The target was a DRBM domain-containing protein from Agaricomycetes: MSSVDQWRMELNNYLQRSQQTGILSWEVTSSGPPHARIWTAVAYIRGVEYGHASASTSAGAKEEAARQTLSALRAERAGY

The starting antibody Fv, numbered sequentially along each chain, was: VH: QITLKESGPTLVKPTQTLTLTCTFSGFPFSTPTIQMSWIRQPPGKALEWLASINVRDKKRYNPSLKSRLTVTKDTSKNQVVLTMTNMDPVDTATYYCARQYGFMFEYWGQGTLVTVSS VL: DIQMTQSPSSLSTSVGDRVTITCRASQDILKNVAWYQQKPGKAPKLLIFDADRLYSGVASRFSGSGSGTDFTFTISSLQPEDVATYFCQQDENWPYTFGQGTKLEIK

The two are predicted to dock like this:
């Protein structure tokens, strides 16, 4: 099974079920020399940071940030 | 055990700058979903959210007060500091520090009453 | 800013009575409402989040309901220790805003 955008898909599905699909936003930046570029992605839910990750590609950074975001949202629902 | 405690002056003259410190313990300030927040309550009135800061230095301010507020942190001392400029008697209130997880203000300090008068 | 209008501003009732407090948002905020209890001289205590979810360790006599713009907080059977001021709060968008409070007393 491909995991290219597994966590972003799961996060979007989670938000759709809770009728909150419009509340996720992203900040994506890069830094470093061209041959060693590092991408950083930050996921926000209604302006609060829920996920932050860096990777060698923007897609990889967004995937890990999405995983963190979903984990945090599920922790809230469990009666955190 | 999670604890939060506000400290600073209890009496301030009009036009002076207020600096309050929140010292906290009992939890790691290590995930960006945790924010430290400042909220005030004038005597007999509603709570008013002032500012929040997370471990990555992401800051949010109440737009009506943004020009007067600065929030900073010192993670090595487990402290968050609020600075509010040009104090006025209408700013007399109890000032609270709170730990925010996502959108929940779960833990609050006891608060400190700051009186602004001549 | 999203305004939260709370009703009534004060309420006096008897131990064992059912208490109902309402809060109206100036715009649709889905279920992004919390309810707090504040006793004199003390900080607020979170009771309800997401309009109807009970926070950990909170007594089951407290409950919340509603969505959109109209929200209700209920104490099923008032206890002496419930004398306090109760606030609603929206977390849909900053600045986060609070209702003006309902002061609850026992006759």
């Amino acid at each position: 099974m491909s995991s290219v955008d597994q966590w972003r898909m799961e996060l979007n599905n989670y938000l759709q079920r809770s009728q909150q699909t419009g509340i996720l936003s992203w900040e994506v930046t890069s830094s470093g020399p061209p041959h060693a570029r590092i991408w950083t992605a930050v996921a926000y839910i209604r302006g609060v940071e829920y996920g932050h990750a860096s990777a060698s590609t923007s897609a990889g950074a967004k995937e890990e940030a999405a995983r963190q975001t979903l984990s945090a949202l599920r922790a809230e629902r469990a009666g955190y | 055990q999670i604890t939060l405690k506000e400290s600073g002056p209890t009496l301030v003259k009009p036009t002076q700058t207020l600096t309050l410190t929140c010292t906290f313990s009992g939890f790691p300030f290590s995930t960006p979903t945790i924010q430290m927040s400042w909220i005030r309550q004038p005597p007999g009135k509603a709570l008013e959210w002032l500012a929040s800061i997370n471990v990555r230095d992401k800051k949010r301010y109440n737009p009506s007060l943004k020009s007067r507020l600065t929030v900073t942190k010192d993670t090595s001392k487990n402290q968050v500091v609020l600075t509010m400029t040009n104090m006025d008697p209408v700013d007399t209130a109890t000032y609270y520090c709170a730990r925010q997880y996502g959108f929940m203000f779960e833990y609050w300090g006891q608060g400190t009453l700051v009186t602004v008068s001549s | 800013d999203i305004q939260m209008t709370q009703s009534p501003s004060s309420l006096s009732t008897s131990v064992g009575d059912r208490v109902t407090i309402t809060c109206r948002a100036s715009q649709d905020i889905l279920k992004n409402v919390a309810w707090y209890q504040q006793k004199p001289g003390k900080a607020p205590k979170l009771l309800i989040f997401d309009a109807d979810r009970l926070y950990s360790g909170v007594a089951s006599r407290f409950s919340g309901s509603g969505s959109g713009t109209d929200f209700t907080f209920t104490i099923s059977s008032l206890q002496p220790e419930d004398v306090a001021t109760y606030f609603c709060q929206q977390d849909e968008n900053w600045p986060y805003t609070f209702g003006q409070g309902t002061k609850l007393e026992i006759k």

All structures and effects on binding here are a prediction model's informed guesses, not measurements.

The first trial paired VH K58D with VL Y55L. VH Lys58 had grazed the target's Tyr44, while VL Tyr55 had no consistent contact. With these mutations in, what we saw was far looser predicted binding, and the starting design remained the current lead. The antibody could not be placed reliably on the target. The charge reversal may have mattered, but such faint contacts did not explain the loss.

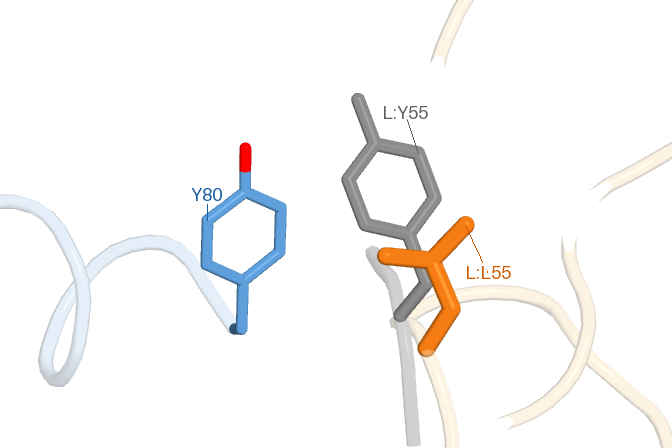
VL Y55L near the target's Tyr80, with the old side chain gray, the new one orange and the target blue. The close-ups each come from a single predicted structure, whose polar contacts are dashed; the discussion ignores those that don't recur across predictions.

The second trial combined VL N32E and Y55W. VL Asn32 had rested against the target's Arg46 and hydrogen-bonded to it, while Tyr55 had no regular partner. The consequence was weakened predicted binding, with no dependable arrangement of the complex. Glutamate beside arginine looked attractive on paper, but its extra length may have spoiled the fit, or the bulky tryptophan may have interfered.

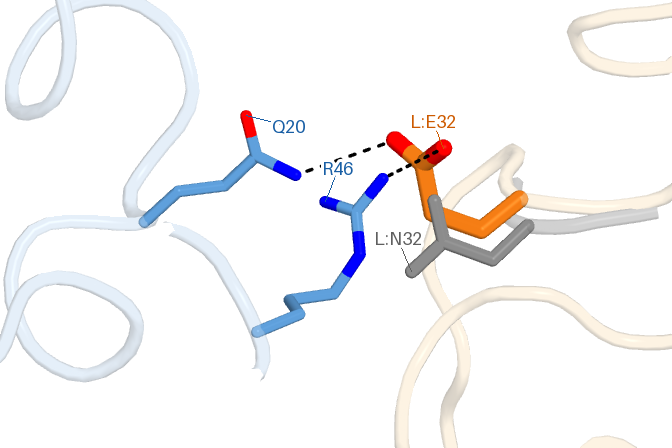
VL N32E beside the target's Gln20 and Arg46.

Next came VL F49Y and D91K. Phe49, in the framework, had brushed the target's Glu76 and Gly79, and Asp91 had held the target's Arg46 through a salt bridge and a backbone hydrogen bond. Following these mutations, the modelled complex was far less stable, and its geometry was uncertain. Lysine was the likelier cause, since it put a positive charge where the arginine had found a negative one.

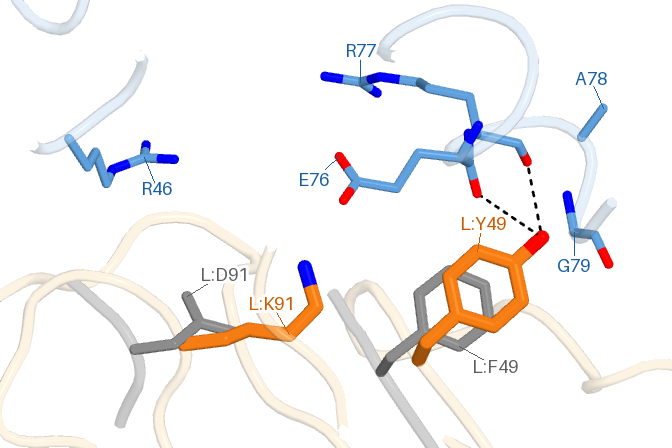
VL F49Y and D91K with the target's Arg46 and Glu76 through Gly79.

The fourth trial made VH G102Y and VL W94Y. VH Gly102 had scarcely reached the target's Val48, Tyr50 and Glu76, and VL Trp94 had lain against its Gly47. Introducing the pair gave tighter predicted binding, and this design became the current lead.

VH Tyr102 now packed against the target's Tyr50, plausibly filling space that glycine had left empty, while VL Tyr94 kept the Gly47 contact. Among other shifts, VH Lys58 gained a salt bridge to the target's Glu27, and VL Asp50 lost one to its Arg77. Neither mutation could be credited alone.

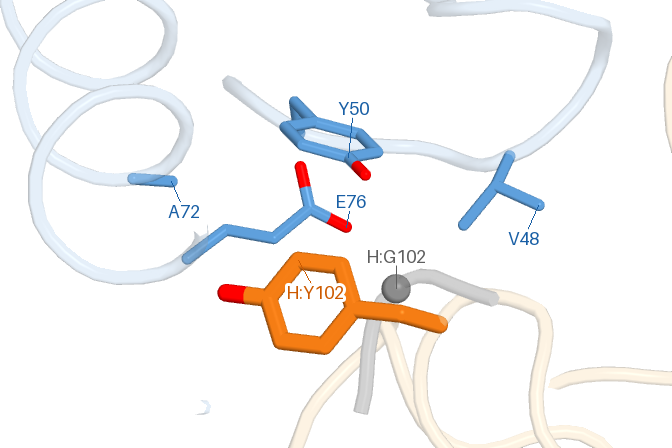
VH G102Y among the target's Val48, Tyr50, Ala72 and Glu76.

The fifth trial added VH P32N and T33G, both in CDR-H1. Pro32 had leaned on the target's Glu49, and Thr33 had only skimmed the strand from Val48 to Tyr50. The result was strengthened computed binding, so both mutations entered the current lead. Asn32 made only glancing contacts, but the backbone of Gly33 hydrogen-bonded to that of the target's Glu49. A more flexible loop may have approached the strand more easily.

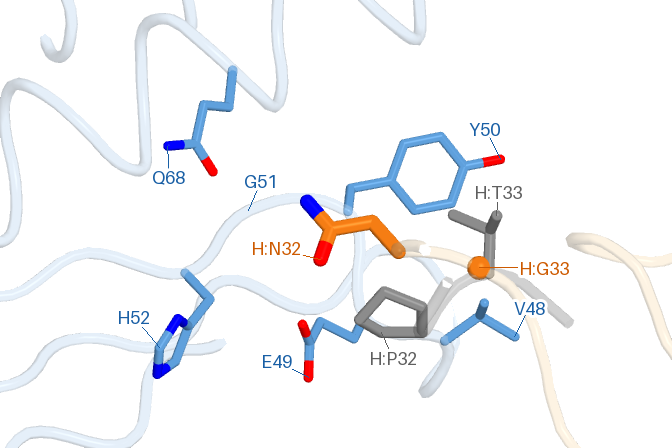
VH P32N and T33G alongside the target's Val48 through His52 and Gln68.

The sixth trial brought in VH R56N and the reversion VL Y94W. VH Arg56 had packed against the target's Glu49 and His52, forming a salt bridge with the glutamate, and VL Tyr94 had covered its Gly47. Afterward, the complex was predicted to be less stable than with the current lead. Asn56 hydrogen-bonded to both Glu49 and His52, and Trp94 still met Gly47, although VH Arg60 stopped packing there. Neutral hydrogen bonds may have been a poor substitute for the charge pair.

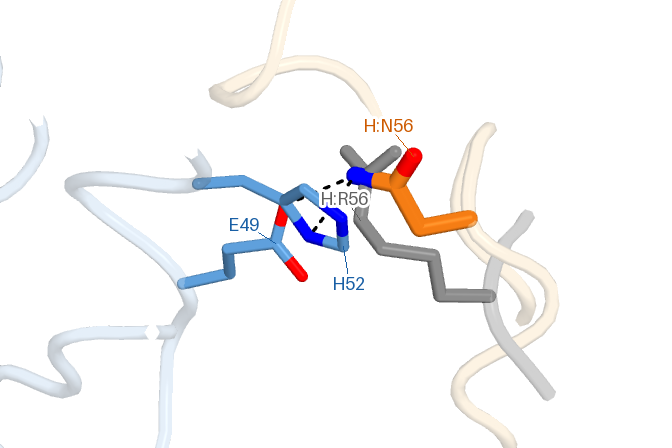
VH R56N facing the target's Glu49 and His52.

The seventh trial restored proline with VH N32P and revisited VL F49Y. VH Asn32 had lightly touched the target's Glu49 through His52 and Gln68, while VL Phe49 by now rested on its Tyr80. With both introduced, we saw tighter predicted binding, and the current lead took them on.

VL Tyr49 kept the packing and added a hydrogen bond to the backbone of Tyr80, and VL Tyr94 gained one to the backbone of the target's Gly47. VH Pro32 had no lasting contact, so tyrosine's added hydroxyl offered the simpler explanation, though proline could have helped shape the loop. In hindsight, this also pointed to D91K in the third trial and T33G in the fifth as the likelier drivers.

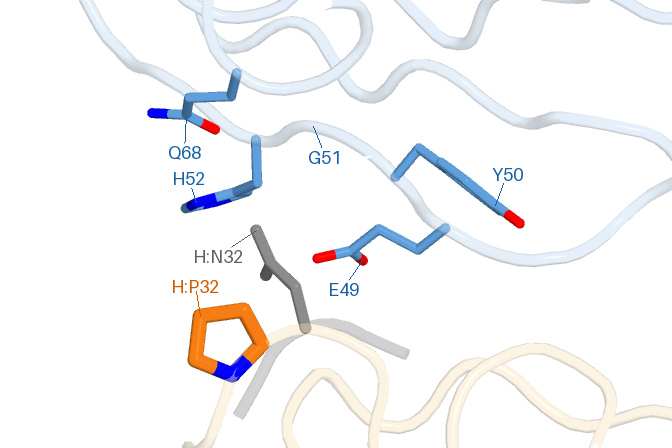
VH N32P near the target's Glu49 through His52 and Gln68.

The eighth trial joined VH F103E with VL R53L. VH Phe103 had nestled against the target's Arg46, Val48 and Tyr50. VL Arg53 had lain along the target's Arg77 and hydrogen-bonded to the helix backbone there and at Glu76. The consequence was greatly weakened predicted binding, without a trustworthy structure. Burying a charge against valine and tyrosine was probably costly, and leucine's side chain could not replace the hydrogen bonds.

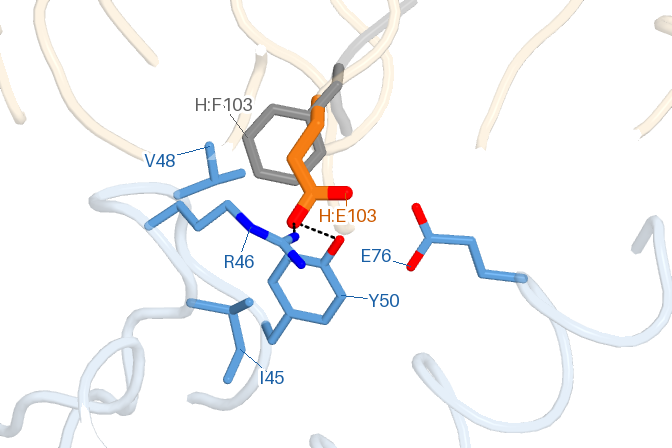
VH F103E with the target's Ile45, Arg46, Val48, Tyr50 and Glu76.

The ninth trial made VH Y102S and F103V in CDR-H3. Tyr102 had contacted the target's Tyr50 and Ala72, and Phe103 its Arg46, Val48 and Tyr50. Following the changes, the modelled complex was much less stable. Ser102 hydrogen-bonded to Tyr50, and Val103 packed only against Arg46. VH Pro32, Gly33 and Gln35 picked up contacts with the target's strand, but these apparently could not make up for the missing rings and for losses elsewhere, including the VH Lys58 salt bridge.

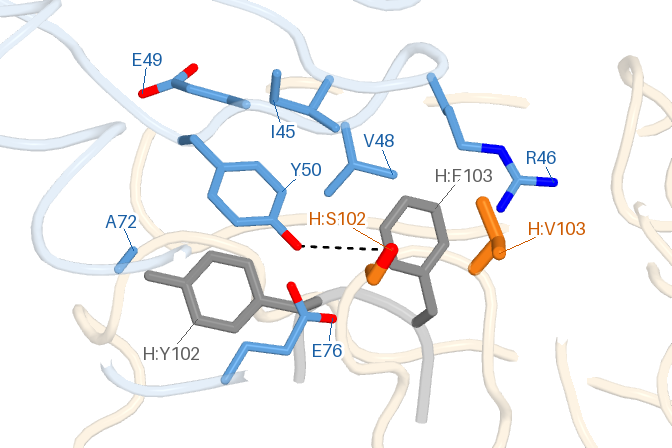
VH Y102S and F103V with target residues including Arg46, Val48, Tyr50 and Ala72.

The tenth trial tested VH Y101F and VL Y49N. Both tyrosines had packed against the target's Tyr80, with VL Tyr49 also bonding to its backbone. When the pair went in, predicted binding held about steady, and the current lead was kept. Neither replacement maintained a target contact, which suggested that these Tyr80 interactions were dispensable and cautioned against giving the Tyr49 hydrogen bond much credit.

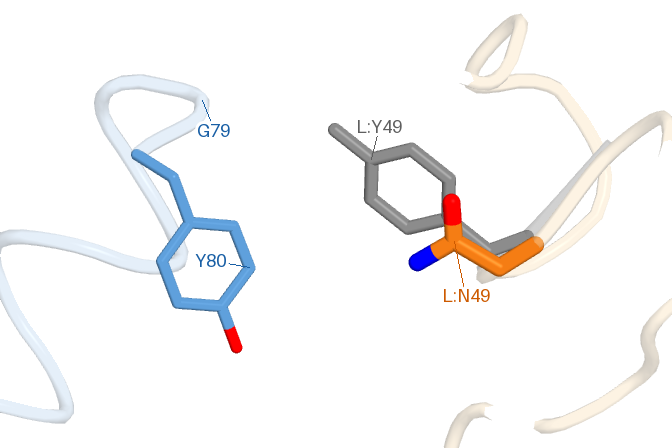
VL Y49N beside the target's Gly79 and Tyr80.

The eleventh trial used VH Y101W and F103I, replacing a ring on the target's Tyr80 and the ring spanning its Arg46, Val48 and Tyr50. The outcome was sharply weakened computed binding. Trp101 still lay against Tyr80, but Ile103 hardly reached the target, and VH Lys58 again lost its salt bridge. Although hydrophobic, the branched isoleucine seemed unable to cover the surface that a flat ring had.

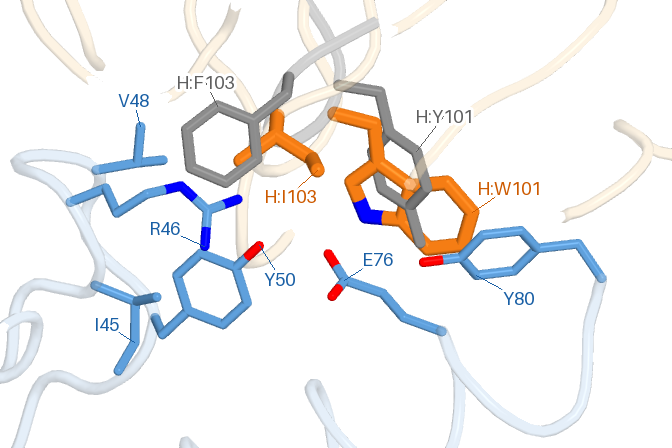
VH F103I and Y101W with target residues including Arg46, Val48, Tyr50 and Tyr80.

The twelfth trial paired VH Y102W with VL S56K. VH Tyr102 had sat against the target's Tyr50 and Ala72, while VL Ser56 had just grazed its Tyr80. After these mutations, the predicted complex was about equally stable, leaving the current lead in place. Trp102 kept both contacts and also reached Tyr80, whereas Lys56 found no consistent partner. VH position 102 appeared to accept either large aromatic.

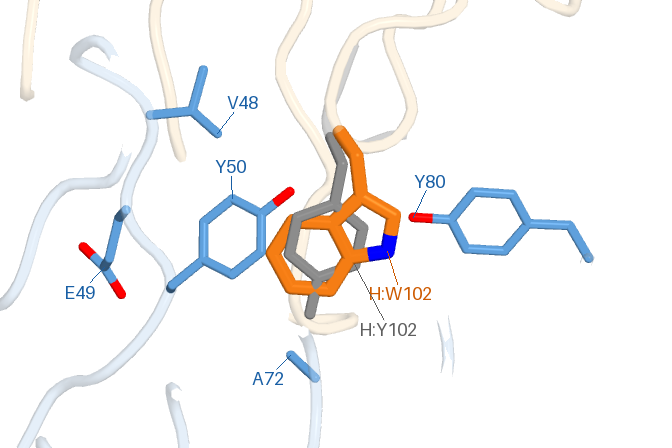
VH Y102W among the target's Val48, Glu49, Tyr50, Ala72 and Tyr80.

The thirteenth trial combined VH F103Q and VL Y49I. The phenylalanine had covered the target's Arg46, Val48 and Tyr50, and the tyrosine had held its Tyr80. On introducing them, we saw looser predicted binding. VH Gln103 packed against Arg46 and Val48 and hydrogen-bonded to the backbone of the target's Ile45, but missed Tyr50. VL Ile49 only brushed Tyr80. Glutamine's reach may explain why the loss was milder than with valine or isoleucine at VH 103, although the accompanying mutations differed.

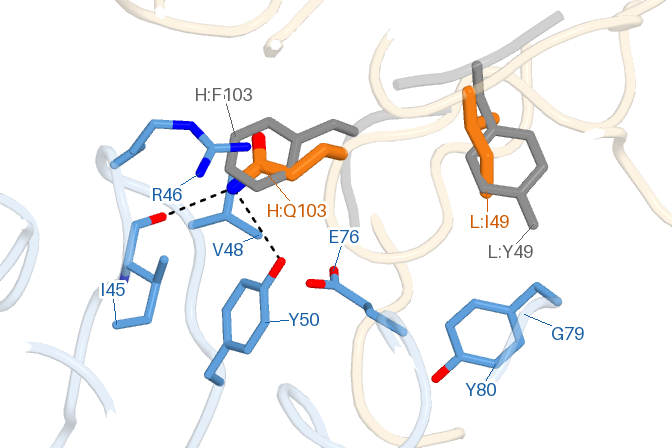
VH F103Q and VL Y49I with target residues including Ile45, Arg46, Val48, Tyr50 and Tyr80.

The fourteenth trial made VH K58Y and R60Y in CDR-H2. Lys58 had formed a salt bridge with the target's Glu27 and leaned on its Tyr44, while Arg60 had touched its Gly47 and hydrogen-bonded to the backbone there. Following the swap, the computed complex was far less stable and had no reliable orientation. Rigid, neutral rings probably could not stand in for these long, positive side chains.

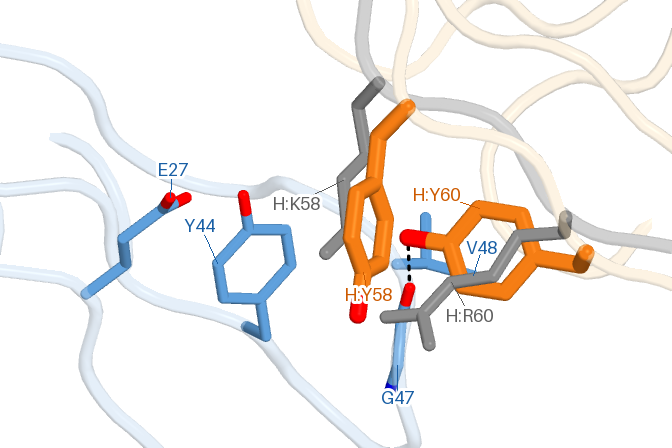
VH K58Y and R60Y near the target's Glu27, Tyr44, Gly47 and Val48.

The fifteenth trial tried VH F103D and VL R53T, changing the ring on the target's Arg46, Val48 and Tyr50 and the arginine bonded to its Glu76 and Arg77 backbone. The consequence was severely weakened predicted binding, with no credible placement of the antibody. As in the eighth trial, an acid likely suited this largely nonpolar patch poorly, but both trials also removed VL Arg53, so the effects could not be separated.

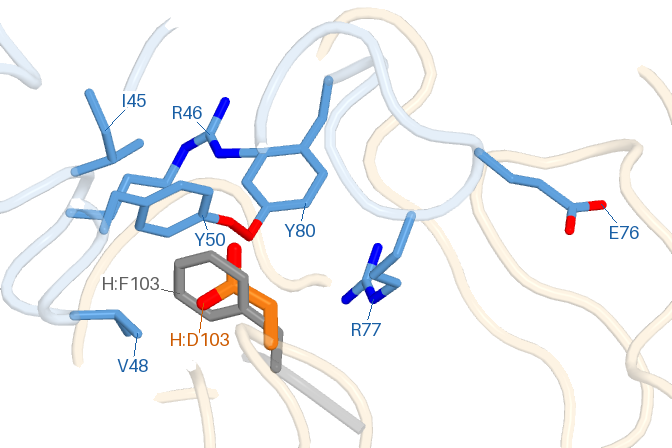
VH F103D with target residues including Arg46, Val48, Tyr50 and Glu76.

The best design overall came from the seventh trial and was predicted to bind far better than the start. It carried VH T33G and G102Y with VL F49Y and W94Y: VH: QITLKESGPTLVKPTQTLTLTCTFSGFPFSTPGIQMSWIRQPPGKALEWLASINVRDKKRYNPSLKSRLTVTKDTSKNQVVLTMTNMDPVDTATYYCARQYYFMFEYWGQGTLVTVSS VL: DIQMTQSPSSLSTSVGDRVTITCRASQDILKNVAWYQQKPGKAPKLLIYDADRLYSGVASRFSGSGSGTDFTFTISSLQPEDVATYFCQQDENYPYTFGQGTKLEIK

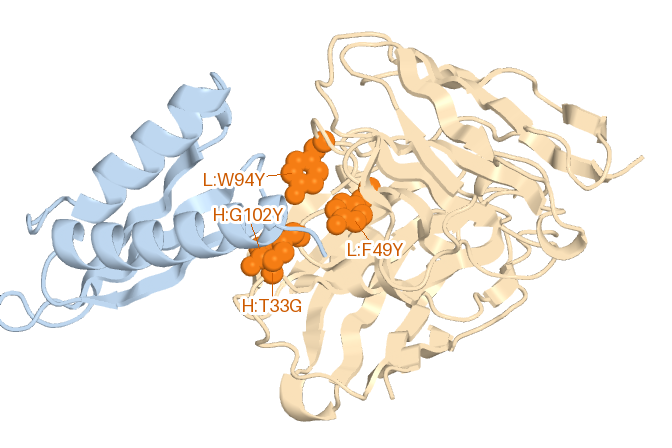
The final complex, with the target pale blue, the antibody pale orange and side chains that differ from the start as orange spheres.

Taken together, the predictions favored a binder that gripped the target from Arg46 to Tyr50 with aromatic rings: phenylalanine at VH 103, tyrosine or tryptophan at VH 102, and tyrosine at VL 94 over Gly47. Glycine appeared to suit VH 33, next to the strand. Around that core they favored complementary polar side chains, with VL Asp91 and Asn32 on the target's Arg46, VH Arg56 on its Glu49, VH Lys58 on its Glu27, and VH Arg60 and VL Arg53 bonding to its backbone. VH 101 and VL 49, by the target's Tyr80, seemed more forgiving.

Because the mutations came in pairs, each preference remained an inference. With that caveat, the predictions argued against acidic or small branched residues at VH 103, a positive charge at VL 91, and removing the basic side chains of CDR-H2.